Designing a minibinder for an ACT domain-containing protein

The starting design, a 94-residue minibinder, rests two helices against an ACT domain-containing protein from Planctomycetota. All structures and binding outcomes here are computed, not measured.

Target: MFTPATQFSIFLINKPAILAKVCESLADKKVNLRAITLMDSVEHGVFRIVPEDAEKCREVLKKLDLPMTESEVLSAEMPNRPGALADLCTILNHERISIKYAYVTSGAGGGRTIGIFKVNDAKKALKIKPAGKSKGRREKQIARKSRAIRGK

Starting design: QVRFNISSRDYREFVTAVQYLKDILREQGLDADVEEVEMEFEQFEEAAEEAEDEDEADDAFERYAQALIELLEKFDGEAFDDVLALLEWILERR

In silico complex, binder last:
């Protein structure tokens, strides 16, 4: 279902020079990436990186002295088919978890897609169990919601 | 101009956050909020330029970074969340 991942967000000023520097440094140190995206506007952008090895990536990026943040995101492998993304979004919506943004990439082993999701409550999302595999999760969630009175 | 009582990395990151915020606000047609951000930044620059020691410059920096954080809390969207995260990251490292 969802697994945790570390995302690095690098703020780009003078985007061509900074982006090239980041990409070269990651390549020089052979940092394997699970997903990337460039979120861009006219004068600036944010380059987001989800590495396979967060500690290695952090060490490389810290030496670049660039404005950046780290955040926890959700990673999910899904079939590359119509409706796969909608299924994941529906699961999050039923748990009342908001998606702030998402991006997808070609993933592990052809025919599969990796989705990256920045959400408002990653800890809650990580407790969601696949249907039919972890029955106790559903029962516990129902009991907690009943006690909490979800009258929002 | 801000004197070097503030780390030049912290200053560069702060200036980046302010510029990024203004660009987002302009793209959304929120000109009154751009003017508020510009006024807050000018007040910060004045206070930092007039600071007599590092403690006064730090106070000015923290005051205006916190003011921007409070302004950002009324907006929704990935770009505002990015600026908020950068400002909080800068403040946590101090």
């Amino acid at each position: 279902m969802f697994t945790p991942a570390t995302q690095f967000s690098i703020f780009l000023i003078n985007k061509p020079a900074i982006l090239a520097k980041v990409c070269e440094s990651l390549a020089d140190k052979k940092v394997n990436l699970r997903a990337i995206t460039l979120m861009d506007s006219v004068e600036h952008g944010v380059f987001r990186i989800v590495p396979e090895d967060a500690e290695k990536c952090r060490e490389v990026l810290k030496k670049l002295d660039l404005p950046m943040t780290e955040s926890e995101v959700l990673s999910a492998e899904m079939p590359n088919r119509p409706g796969a993304l909608a299924d994941l979004c529906t699961i999050l919506n039923h748990e009342r978890i908001s998606i702030k943004y998402a991006y997808v990439t070609s993933g592990a082993g052809g025919g599969r897609t990796i989705g990256i999701f920045k959400v408002n409550d990653a800890k809650k999302a990580l407790k969601i169990k696949p249907a039919g595999k972890s029955k106790g999760r559903r029962e516990k969630q129902i009991a907690r919601k009943s006690r909490a009175i979800r009258g929002k | 101009q801000v004197r070097f009582n503030i780390s030049s990395r912290d200053y560069r990151e702060f200036v980046t956050a302010v510029q990024y915020l203004k660009d987002i606000l302009r793209e959304q047609g929120l000109d009154a909020d751009v003017e508020e951000v510009e006024m807050e930044f000018e007040q910060f620059e004045e206070a930092a330029e007039e600071a007599e020691d590092e403690d006064e410059a730090d106070d000015a920096f923290e005051r205006y970074a916190q003011a921007l954080i409070e302004l950002l809390e009324k907006f929704d969207g990935e770009a505002f969340d990015d600026v908020l995260a950068l400002l909080e990251w800068i403040l946590e490292r101090r």

On binder helix 1, R9 and R12 form salt bridges with target D65, Y20 lies against target F11, H44 and V46, and E27 hydrogen-bonds to target S41. Helix 4 runs along the target's strands, where binder E78 and D82 pair with R48, D81 pairs with K100, and L86 and W89 contact T69. Each step mutates the parent, the best design so far, and is compared with it.

1. Q: Binder R9 pairs with target D65, and Y20 covers target F11, H44 and V46. What does R9Y/Y20Q do? A: It is predicted to destabilize the complex, and no reliable pose emerges. Losing a charge pair, an aromatic ring over a largely nonpolar patch, or both could be responsible.

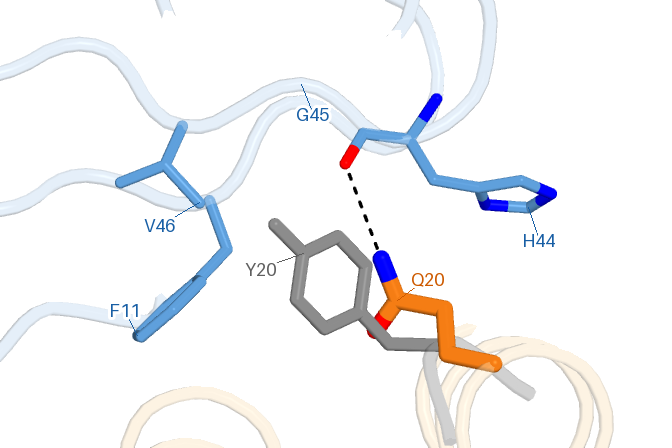
Y20Q beside target F11, H44, G45 and V46, with the old side chain gray, the new one orange and target residues blue. Throughout, dashed lines are the polar contacts of just the one model drawn; a bond that most other predictions lack is treated as absent in the text.

2. Q: On helix 4, D81 forms a salt bridge with target K100. How does D81V fare? A: It is expected to hurt, leaving the binder's placement uncertain. Valine cannot balance the lysine's charge, which suggests that an acid matters here.

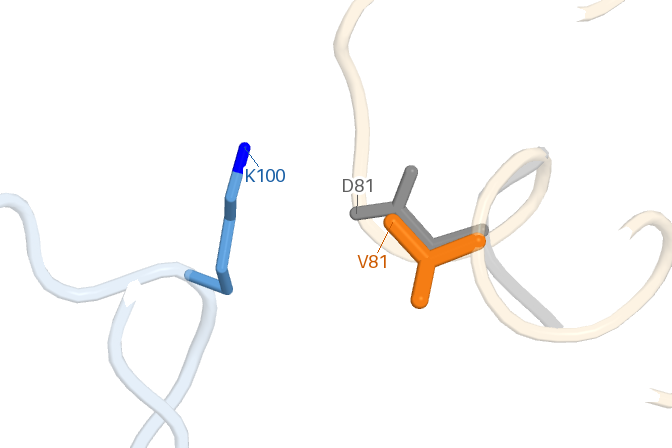
D81V beside target K100.

3. Q: Binder E13 touches target P67, while A85 only grazes target T69. What comes of E13L/A85L? A: Predicted stability is about the same, so the parent stays. In a shifted pose, L13 meets target I13 and P67, and L85 rests on T69. Binder Y20 loses target F11 and V46, however, so gains and losses may cancel.

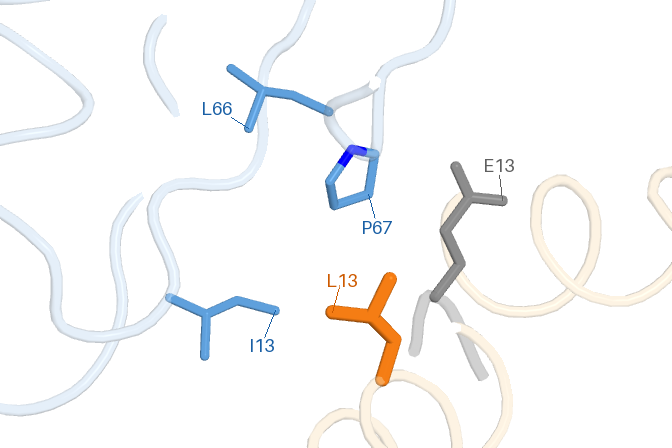
E13L with target I13, L66 and P67.

4. Q: On helix 1, I24 brushes target H44 and E27 hydrogen-bonds to target S41. What about I24R/E27D? A: The pair is expected to hurt, and the model settles on no clear pose. Aspartate may be too short to reach the serine, or arginine may suit this loop poorly.

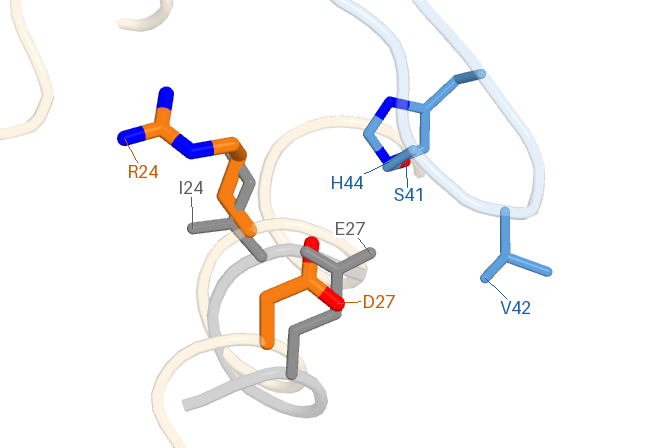
I24R/E27D laid onto the parent's pose, with target S41, V42 and H44.

5. Q: Binder L86 sits against target F11 and T69. What happens with L86M? A: The prediction is a less stable complex with no dependable pose. Methionine is also hydrophobic, so leucine's particular shape probably matters.

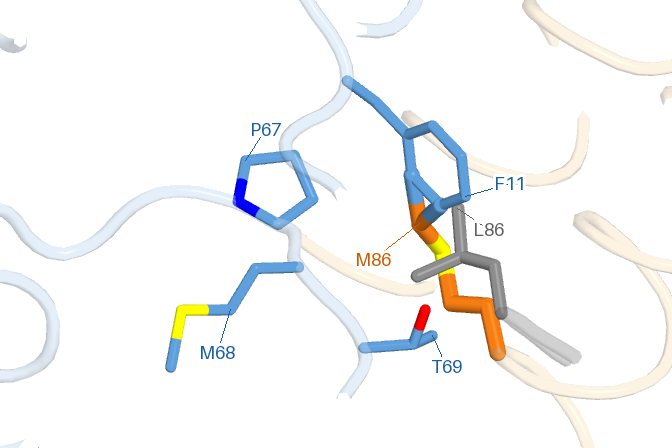
L86M among target F11, P67, M68 and T69.

6. Q: Binder E27 bonds to target S41, D82 contacts target F11 and R48, and L86 touches target F11 and T69. How does E27Q/D82Q/L86I do? A: It is predicted to destabilize the complex, whose arrangement becomes doubtful. Neutralizing D82 removes a charge partner for R48, and isoleucine branches differently from leucine, but no single mutation can be blamed.

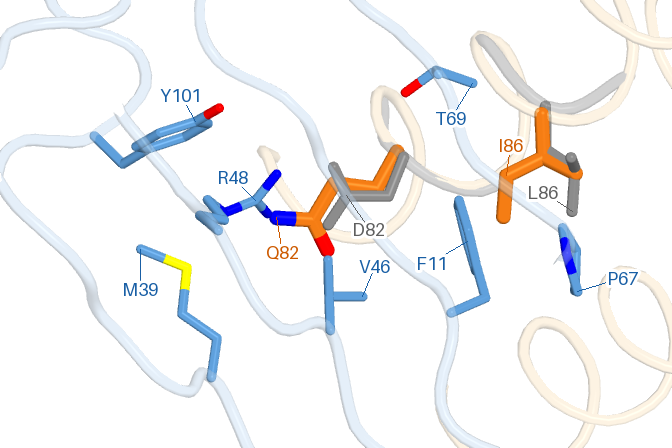
D82Q/L86I laid onto the parent's pose, with target residues including F11, R48 and T69.

7. Q: Binder W89 lies against target T69 and E70 and hydrogen-bonds to the backbone of target M68. What follows from W89Q? A: It is predicted to stabilize the complex and becomes the parent. Glutamine keeps the backbone bond. Elsewhere, binder T16 reaches target F11 and Y20 reaches target G45, while the R9 salt bridge and E27 hydrogen bond disappear. A slimmer polar side chain may let the helices seat better.

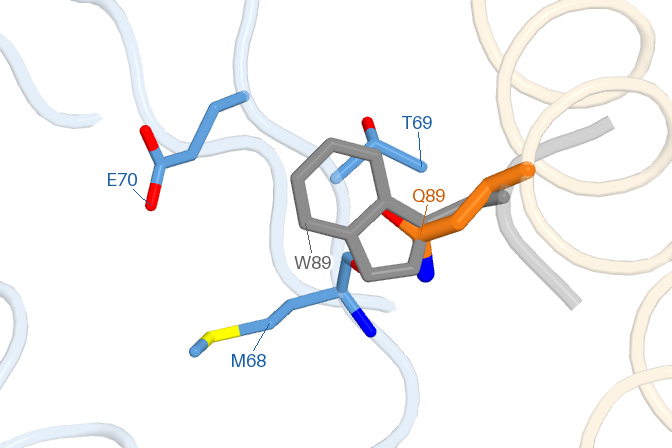
W89Q beside target M68, T69 and E70.

8. Q: Binder E78 engages target M39, R48 and Y101, while D81 now pairs with target K100 and K118 and touches Y101. What does E78D/D81E bring? A: The pair is expected to help, and both mutations are carried forward. D78 keeps the same partners, E81 lies against K100 and Y101 without the salt bridges, and binder Q89 gains target T69. Both sites stay acidic, so the benefit may lie in how their lengths fit.

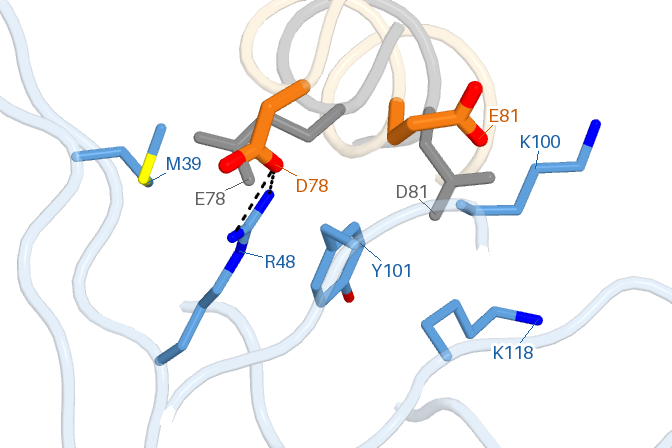
E78D/D81E with target M39, R48, K100, Y101 and K118.

9. Q: Binder A85 now rests on target T69, and L86 on target F11 and T69. What is the effect of A85N/L86R? A: A large destabilization is predicted. The binder takes a different pose, with N85 making no lasting contact and R86 just brushing target I13. A charged side chain probably suits the surface around F11 poorly, though the asparagine may contribute.

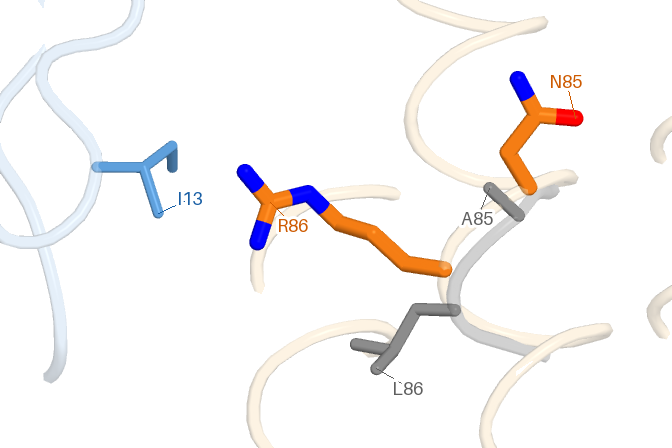
A85N/L86R near target I13, with the parent laid onto the new pose.

10. Q: Starting again from A85 against target T69, what does A85F do? A: It is expected to hurt badly. F85 still touches T69, but binder T16 loses target F11 and D23 loses target H44. Since leucine was tolerated in step 3, the trouble may be the rigid ring, which could disturb how helix 1 sits.

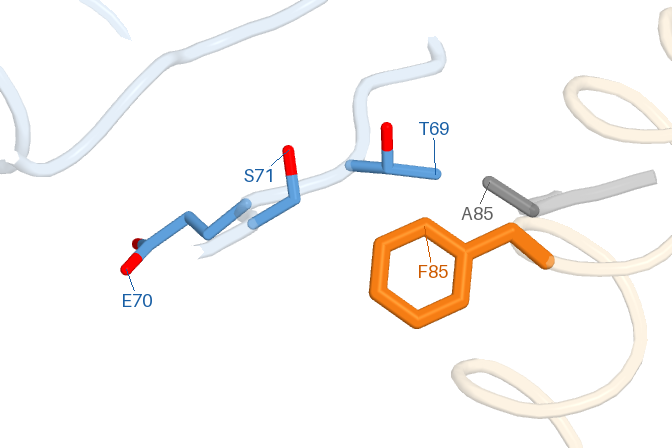
A85F beside target T69, E70 and S71.

11. Q: Binder E81 lies along target K100 and Y101. How does E81R fare? A: The modelled complex is strongly destabilized. R81 puts a positive charge near K100, and binder D78 loses its hold on target M39 and R48. Repulsion likely unsettles this end of helix 4.

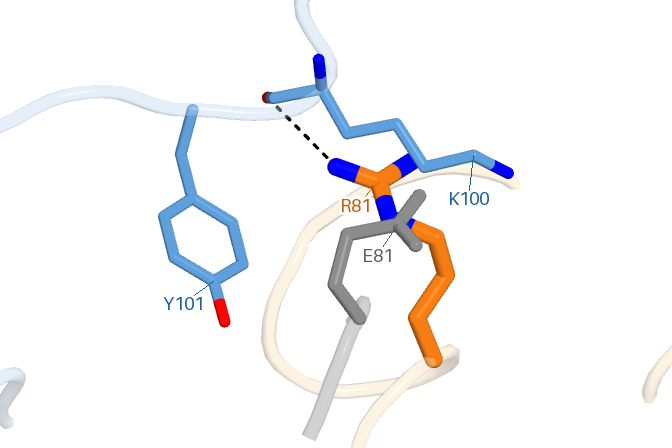
E81R beside target K100 and Y101.

12. Q: F61, on binder helix 3, has no lasting contact with the target. What comes of F61I? A: It is predicted to stabilize the complex and joins the parent. I61 also stays clear of the target, although binder R12 gains target P67. The contacts hardly explain this result; altered packing within the binder is one possibility.

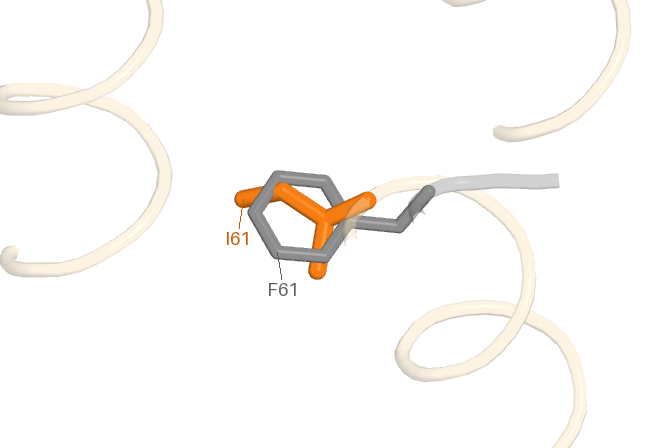
F61I, with no target residue close enough to draw.

13. Q: Binder E81 contacts target K100 and Y101, and A85 contacts target T69. What about E81Q/A85H? A: Together they are expected to hurt. H85 keeps T69 and hydrogen-bonds to the backbone of target E70, but Q81 makes no persistent contact and binder D78 loses target M39. Removing the acid is a plausible cause, as is adding a ring at 85.

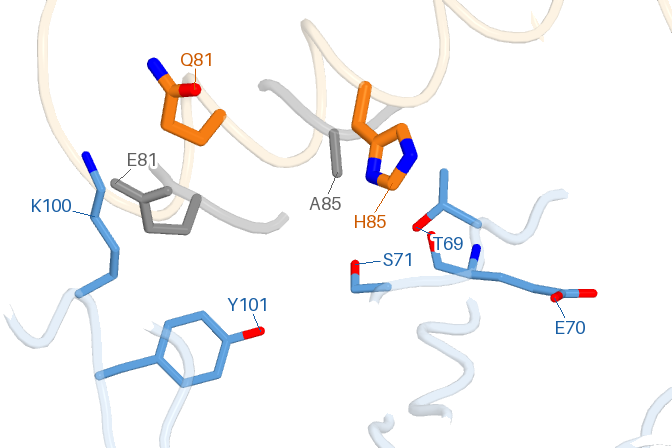
E81Q/A85H with target T69, E70, S71, K100 and Y101.

14. Q: Binder Q19 skims target I13 and H44, Y20 covers target F11, H44, G45 and V46, and the binder's own E70, on helix 3, has no stable target contact. What does Q19I/Y20F/E70A do? A: The trio is expected to help and becomes the parent. I19 settles against H44, F20 adds target I13 to the tyrosine's partners, and A70 stays out of contact. A more hydrophobic face may suit this patch, though the credit cannot be divided.

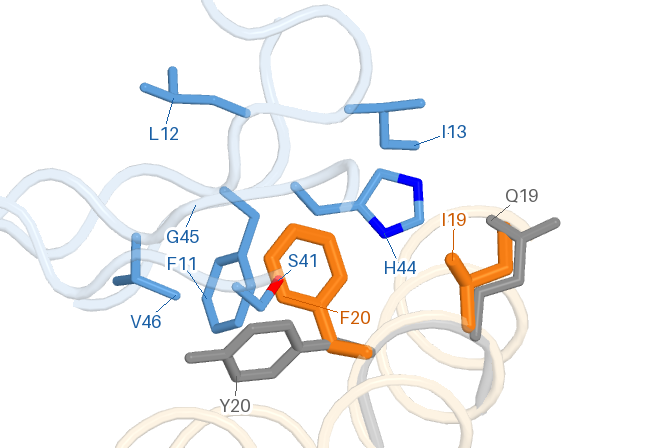
Q19I/Y20F with target residues including F11, I13, H44 and V46.

15. Q: Binder D82 hydrogen-bonds to target S9, pairs with R48, and touches F11 and V46. What happens with D82I? A: Predicted stability falls sharply. I82 contacts target F11, M39 and V46 but can make neither polar interaction. The added nonpolar contact apparently cannot repay that loss.

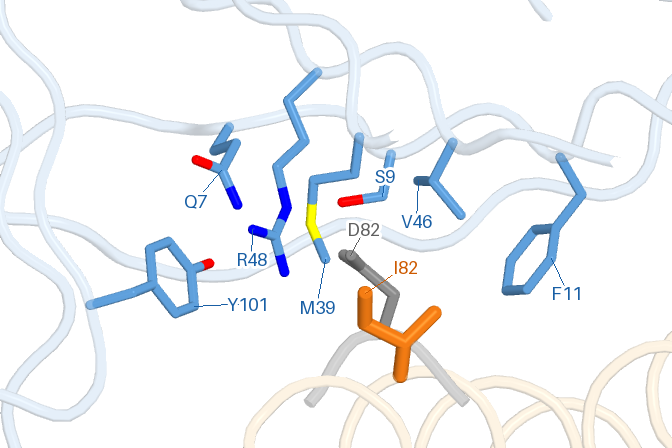
D82I among target residues including S9, F11, M39, V46 and R48.

16. Q: Binder Q1, in the loop that begins the chain, makes no regular target contact. What does Q1G do? A: Predicted stability is essentially unchanged, and the parent stays. G1 also lies off the interface, which likely explains the result, although binder E81 gains a salt bridge with target K100.

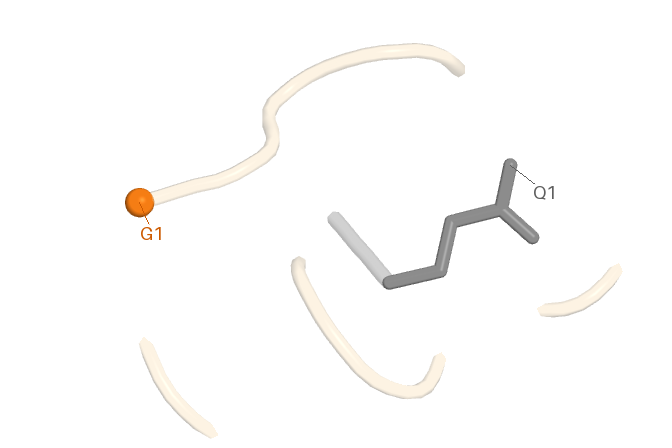
Q1G, with the parent laid onto the new pose and no target residue close enough to draw.

The best design comes from step 14 and carries Q19I/Y20F/F61I/E70A/E78D/D81E/W89Q. It is predicted to form a far more stable complex than the start, with a confidently modelled interface.

Final design: QVRFNISSRDYREFVTAVIFLKDILREQGLDADVEEVEMEFEQFEEAAEEAEDEDEADDAIERYAQALIALLEKFDGDAFEDVLALLEQILERR

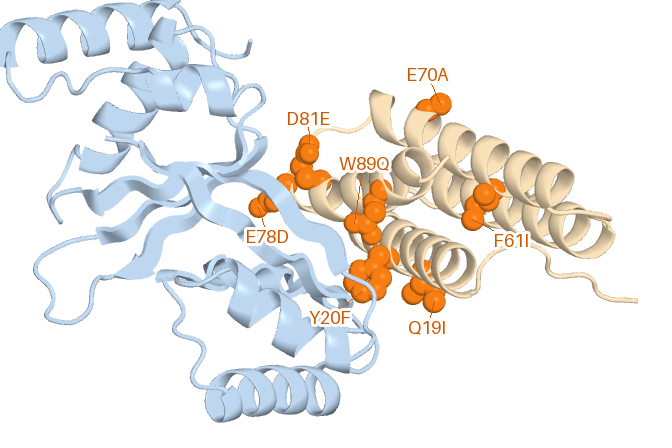
The final complex, with the target pale blue, the binder pale orange and side chains that differ from the start as orange spheres.

What does this target want? The predictions favor a hydrophobic center around target F11, covered by an aromatic ring at binder position 20 and leucine at 86, with I19 against target H44. Beside it, they favor acids on helix 4: D78 and D82 facing target R48, and E81 by target K100 and Y101. A slim hydrogen-bonding side chain at 89 suits the backbone of target M68, and alanine suffices at 85. At the edges, binder R12 pairs with target D65, while D23 and E27 bond to the target loop at S41 and V42.

The predictions argue against removing the acid at 81 or 82, putting a positive charge near target K100, placing a ring at 85, or replacing leucine at 86, even with methionine. Several of these preferences rest partly on combined mutations, so they describe the interface more securely than any one residue.